Biochemist: The target is the bacterial glutaredoxin-like protein NrdH: MTAINIKSARVVIYTTLRCPHCQHLKRWLKRNKVPFLDFNVGKPGKMQKQFFEIGGQTVPLIVIGSNKFVGFNPNQLKKVLQREGLL

The starting design is a 92-residue minibinder: NDEEEDEEEEIQETKSFYFFVFENRFRKLRKKVEDNGASELAERYLQKWSQMQDSFFQMLHEAKNLEEVKRAYRIAKIMIDKLERKIEKLLN

Predicted structure:
Amino acid sequence: MTAINIKSARVVIYTTLRCPHCQHLKRWLKRNKVPFLDFNVGKPGKMQKQFFEIGGQTVPLIVIGSNKFVGFNPNQLKKVLQREGLL
Amino acid sequence: NDEEEDEEEEIQETKSFYFFVFENRFRKLRKKVEDNGASELAERYLQKWSQMQDSFFQMLHEAKNLEEVKRAYRIAKIMIDKLERKIEKLLN
């Protein structure tokens, strides 16, 4: 079984409304002019269901292509984005 | 105001839903390719699909209203459906 490595240039975040780390993440992305889609998973529905299906547990969850990063670590995020050509 | 914020929330929810439709299809098809001993051609089509998802993502980022979101979805769907058929043909 060989995993297929697919390159991606898109950033998706999973957040809730009462989440200070999520607000810091969004502010950081906007300040650095990194485009992103913000998926609110704080209420029952299709987005929350998909969050759990991809292994989501806590917010914020940052998905860049096939890679998932839990929490907001600006130094790690900057390095990942630079490696992916998004910064 | 509250009316403008409600409309913006609806736009964001619609963007998220349309994007996830294609991401879910991509994830399922990629797994099927992996489970069936992927050819190099199937991998190239999957990479092209991911590139279309990147273009779609950019169109969604730039979309200012629901009509622009729906138009972006229709444009992306044309190419993604073609790529899906090509990959499915290789698996059969």

Where do they meet?

Structural biologist: Every structure here is predicted, and every binding outcome is inferred from those models without measurement. Two binder helices lie across target strand residues V11, V12, L37 and F39, the nearby R10, P35 and F36, and the N-terminal I4 and I6. The first helix also reaches target K43, M47 and Q50.

Biochemist: The first candidate swaps binder E to D at position 43 and S to T at position 50. What happens?

Structural biologist: E43 rests against target I4, and S50 hydrogen-bonds to target R10 and the K7 backbone. The predicted effect is neutral, so the starting design stays. D43 only grazes target T2, while T50 trades the hydrogen bonds for contact with target I6.

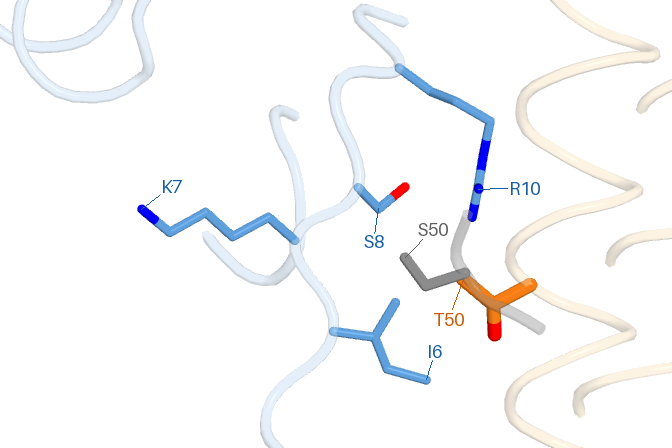
S to T at position 50, old side chain gray and new orange, with target I6, K7, S8 and R10 in blue. Dashes in these pictures mark polar contacts in a single prediction; the description keeps to bonds found in a majority of the models.

Biochemist: And H to Y at position 61?

Structural biologist: H61 touches target P35. The predicted effect is positive, making this the running best. Y61 reaches both P35 and F36 of the target, so its larger ring probably covers more of that nonpolar patch.

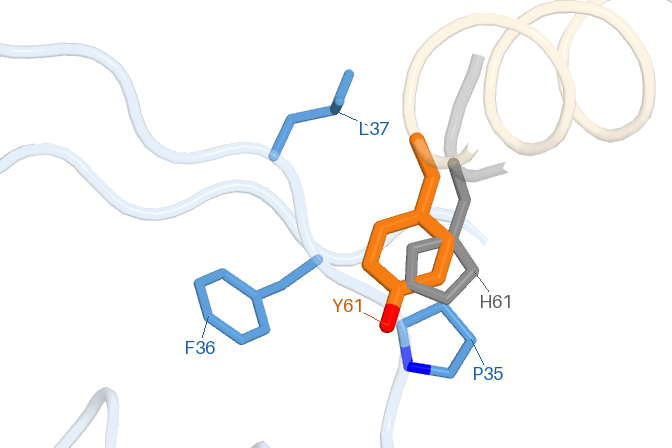
H to Y at position 61, beside target P35, F36 and L37.

Biochemist: What about S to A at position 16, E to I at 43, S to D at 50 and F to H at 57?

Structural biologist: On the target, S16 contacts F39, M47 and Q50; E43 meets I4; S50 bonds to K7 and R10; and F57 covers R10, V11 and P35 through L37. Together their predicted effect is positive, and all four swaps carry forward. D50 gains a salt bridge to target R10, and H57 a hydrogen bond to the target's V11 backbone. A16 and I43 offer nonpolar surfaces to nonpolar partners. Any of these could help.

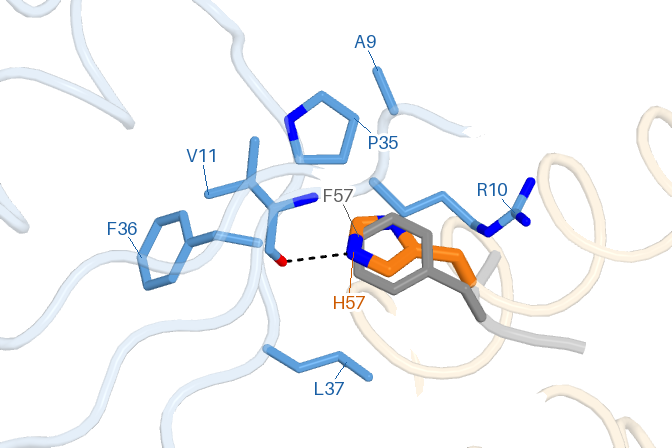
F to H at position 57, among target R10, V11, P35, F36 and L37.

Biochemist: F to W at position 19?

Structural biologist: F19 lies against target R10, V12 and L37. The prediction is essentially unchanged, and F19 stays. Tryptophan also reaches target F39, apparently fitting without adding much.

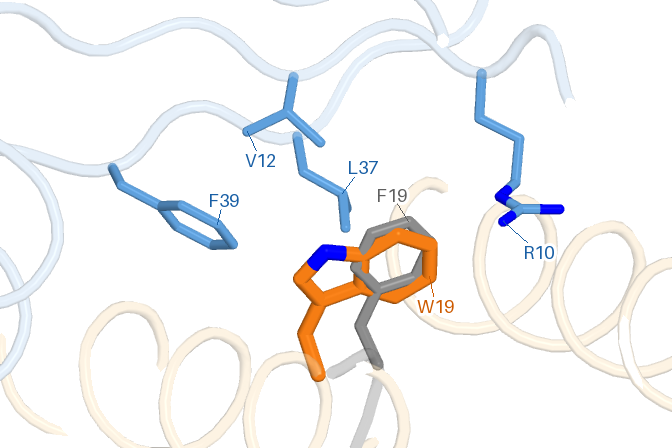
F to W at position 19, with target R10, V12, L37 and F39.

Biochemist: How does A to D at position 16 fare?

Structural biologist: A16 nestles against target F39 and M47. The predicted effect is strongly negative. Aspartate only skims those residues and target L37 and D38. Its charge probably suits neither the greasy surface nor the neighboring acid.

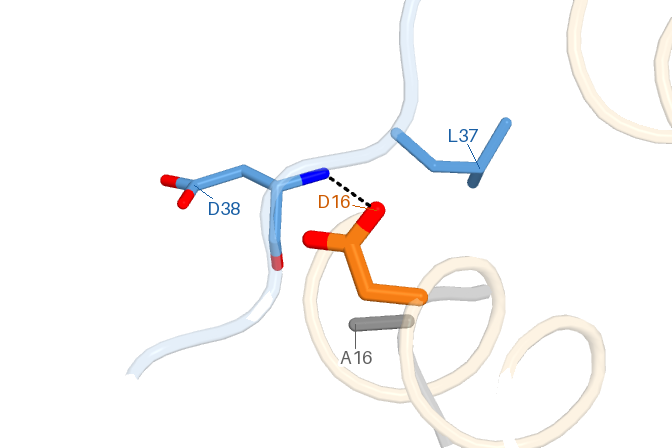
A to D at position 16, near target L37 and D38, with the old binder overlaid on the new pose.

Biochemist: And Q to L at position 53?

Structural biologist: Q53 leans on target R10. Here the predicted effect is negative. Leucine keeps that contact, so the local picture explains little, though the binder's first helix loses contacts with target F39, N40 and M47.

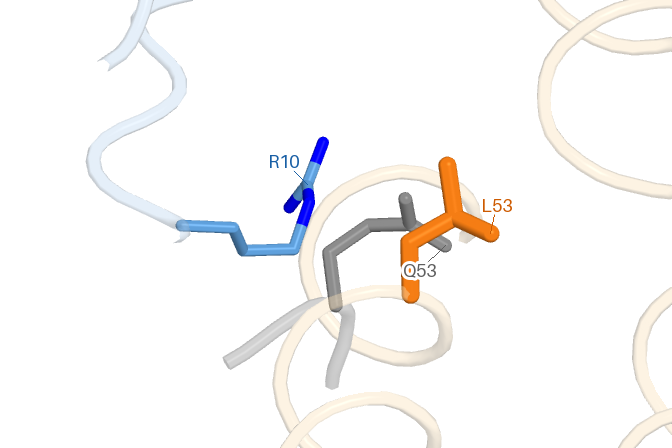
Q to L at position 53, beside target R10.

Biochemist: Take F to L at position 26, D to E at 50, H to F at 57 and Y to F at 61.

Structural biologist: On the target, F26 touches I6, D50 bonds to S8 and R10, H57 bonds to V11, and Y61 covers P35 and F36. This candidate has a negative predicted effect. E50 keeps the salt bridge, but the hydrogen bonds to target S8 and V11 disappear, L26 leaves target I6, and F61 leaves target F36. The blame cannot be apportioned.

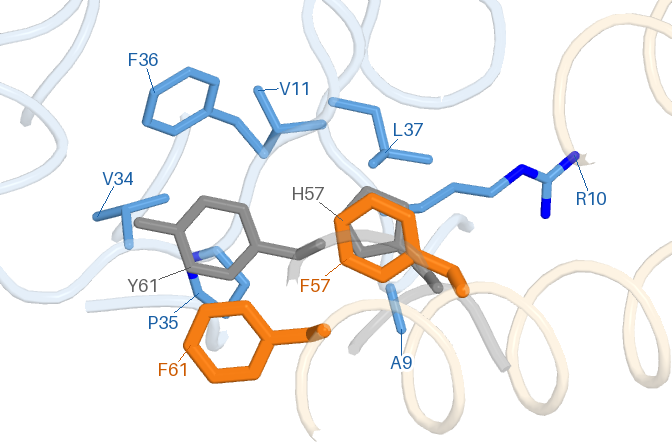
H to F at position 57 and Y to F at 61, near target V11, P35 and F36.

Biochemist: What of E to P at position 5, F to T at 19, E to Q at 23 and E to F at 34?

Structural biologist: E5 and E23 form salt bridges with target K43 and R10 respectively, F19 covers target R10, V12 and L37, and E34 touches target I4. The predicted effect is sharply negative. The binder cannot be placed reliably, so its new contacts are unknown. Lost charges, a lost ring and proline in a helix are all plausible causes.

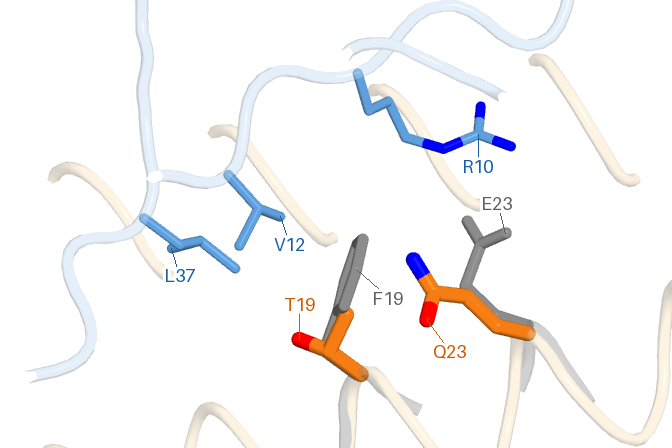
F to T at position 19 and E to Q at 23, overlaid on the earlier pose beside target R10, V12 and L37.

Biochemist: I to Q at position 43?

Structural biologist: I43 sits against target I4. The swap has a large negative predicted effect. Glutamine still touches I4, so the contacts don't explain the drop, though a polar amide may be a poorer partner for that hydrocarbon.

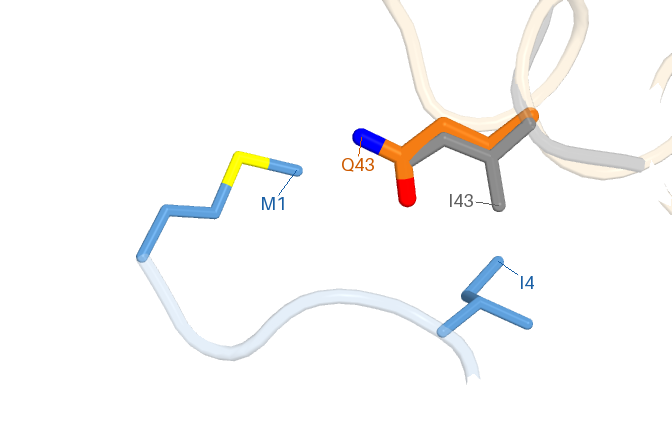
I to Q at position 43, near target M1 and I4, with the old binder overlaid on the new pose.

Biochemist: How about R to I at position 30 with D to S at 54?

Structural biologist: R30 hardly reaches target I4 and I6, while D54 makes a salt bridge with target R10. The predicted effect is positive, and both swaps enter the running best. I30 settles against target I4, and S54 hydrogen-bonds to R10. Better nonpolar packing may help, and binder E23 and D50 may already balance R10's charge, but neither swap is isolated.

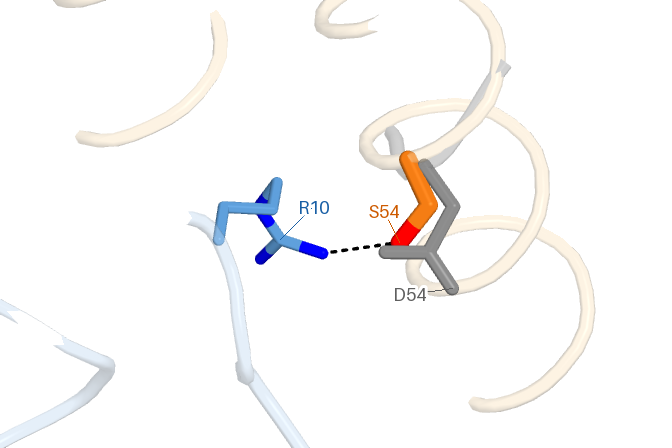
D to S at position 54, beside target R10.

Biochemist: D to N at position 35, with L to V at 60?

Structural biologist: D35 has no lasting target partner, and L60 touches target L37. The pair's predicted effect is negative. N35 remains unengaged and V60 still meets L37, so contacts offer no explanation. Valine's lower helix preference might contribute.

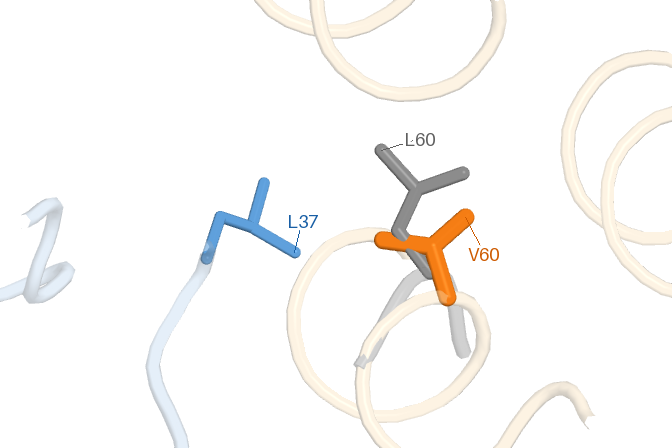
L to V at position 60, beside target L37.

Biochemist: And E to L at position 23?

Structural biologist: E23 pairs its charge with target R10. The predicted effect comes out negative. Leucine scarcely meets the arginine, and the missing salt bridge likely outweighs contacts gained elsewhere.

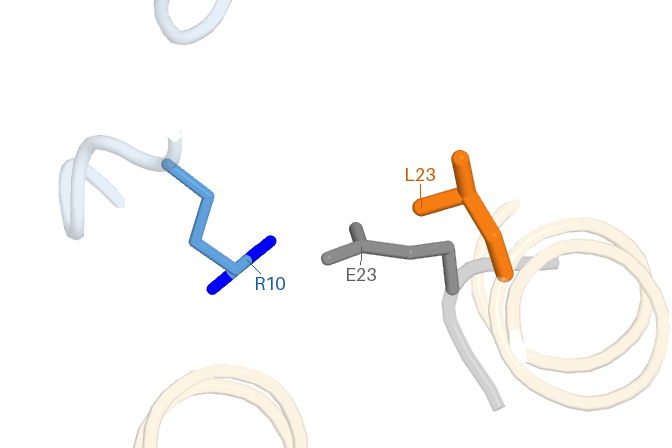
E to L at position 23, beside target R10.

Biochemist: What follows from F to L at position 26 and S to Y at 54?

Structural biologist: F26 contacts target I6, and S54 hydrogen-bonds to target R10. The predicted effect is heavily negative. Both interactions vanish, and Y54 meets target L86 instead. Tyrosine may be too bulky beside R10, although the lost ring at position 26 could also matter.

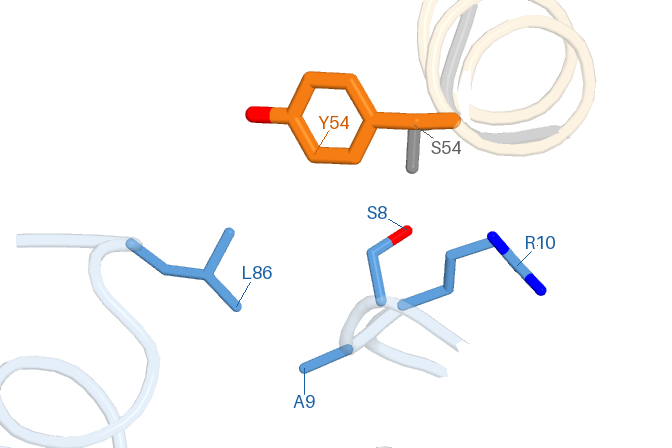
S to Y at position 54, with target S8, A9, R10 and L86.

Biochemist: Consider F to W at position 19, E to R at 23, E to D at 34 and L to V at 60.

Structural biologist: On the target, F19 covers R10, V12 and L37, E23 pairs with R10, E34 bonds to I4's backbone, and L60 touches L37. The predicted effect is negative by a wide margin. W19 adds target F39, D34 shifts to target T2 and A3, and V60 keeps its partner. R23 loses the salt bridge and grazes target Q50 and I54. Repulsion from R10 is a reasonable suspect, especially as W19 alone is neutral in an earlier design.

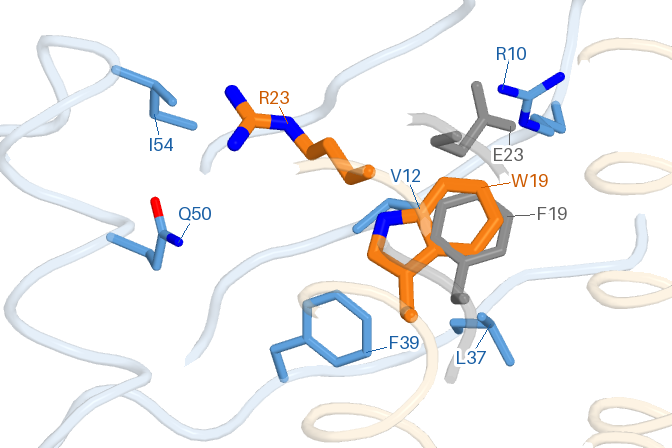
F to W at position 19 and E to R at 23, with target R10, L37, F39, Q50 and I54.

Biochemist: F to M at position 20, plus Q to L at 53?

Structural biologist: F20 contacts target F39 and Q50, and Q53 touches target R10. The predicted effect is about nil, so the running best stands. M20 meets target K46 and Q50, while L53 stays on R10. Since L53 alone is unfavorable earlier, methionine or the changed background may compensate.

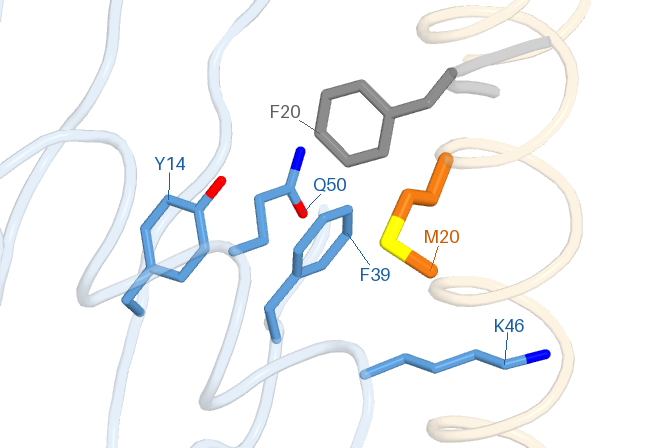
F to M at position 20, with target Y14, F39, K46 and Q50.

Biochemist: And F to Y at position 19, F to M at 20, Q to L at 53 and H to Q at 57?

Structural biologist: F19, F20 and Q53 have the partners just described, and H57 spans target R10, V11 and P35 through L37. The predicted effect is strongly negative. Y19 adds a hydrogen bond to target R10. Q57 keeps the bond to target V11 but loses P35 and F36. Because the other two swaps are neutral together, suspicion falls on the lost histidine ring or the added hydroxyl.

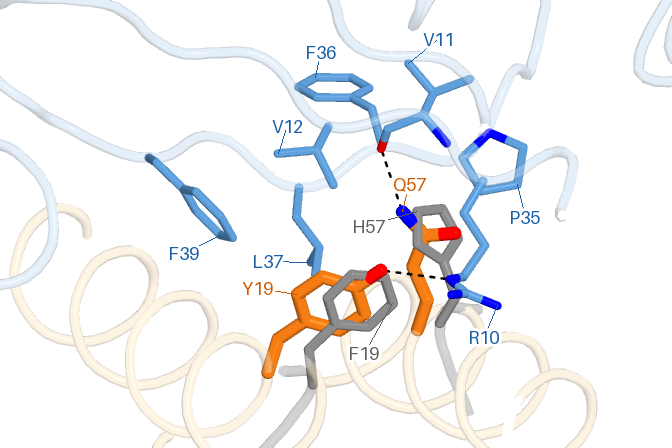
H to Q at position 57 and F to Y at 19, with target R10, V11, V12, P35, F36 and L37.

Biochemist: Which design comes out best overall?

Structural biologist: The one carrying A16, I30, I43, D50, S54, H57 and Y61. It is predicted to be far better than the start, with a confidently modelled interface: NDEEEDEEEEIQETKAFYFFVFENRFRKLIKKVEDNGASELAIRYLQKWDQMQSSFHQMLYEAKNLEEVKRAYRIAKIMIDKLERKIEKLLN

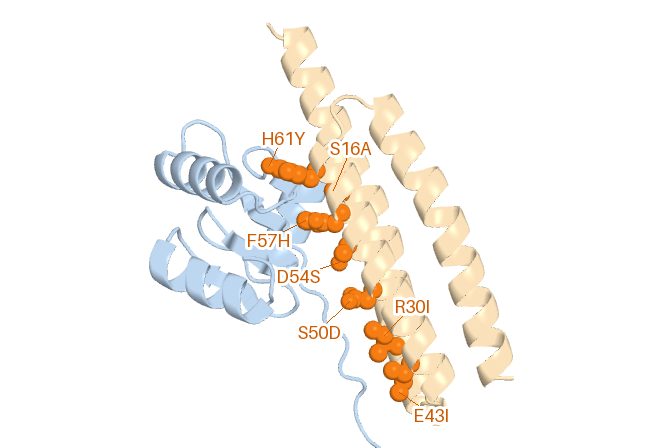
The whole final complex, target pale blue and binder pale orange, with side chains that differ from the start as orange spheres.

Biochemist: So what does this target want from a binder?

Structural biologist: The predictions favor surrounding target R10 with acids at binder positions 23 and 50 and a small polar residue at 54. They favor rings at 57 and 61 over target P35 and F36: histidine, which also bonds to the V11 backbone, and tyrosine. Binder A16, F19, F20 and L60 cover the nonpolar face around target L37 and F39, while F26, I30 and I43 hold target I4 and I6. Several of these preferences rest on combined swaps.

The predictions disfavor an acid at position 16, glutamine replacing isoleucine at 43 and losing the acid at 23. Less certainly, they argue against bulk at 54 and removing the rings at 26 or 57.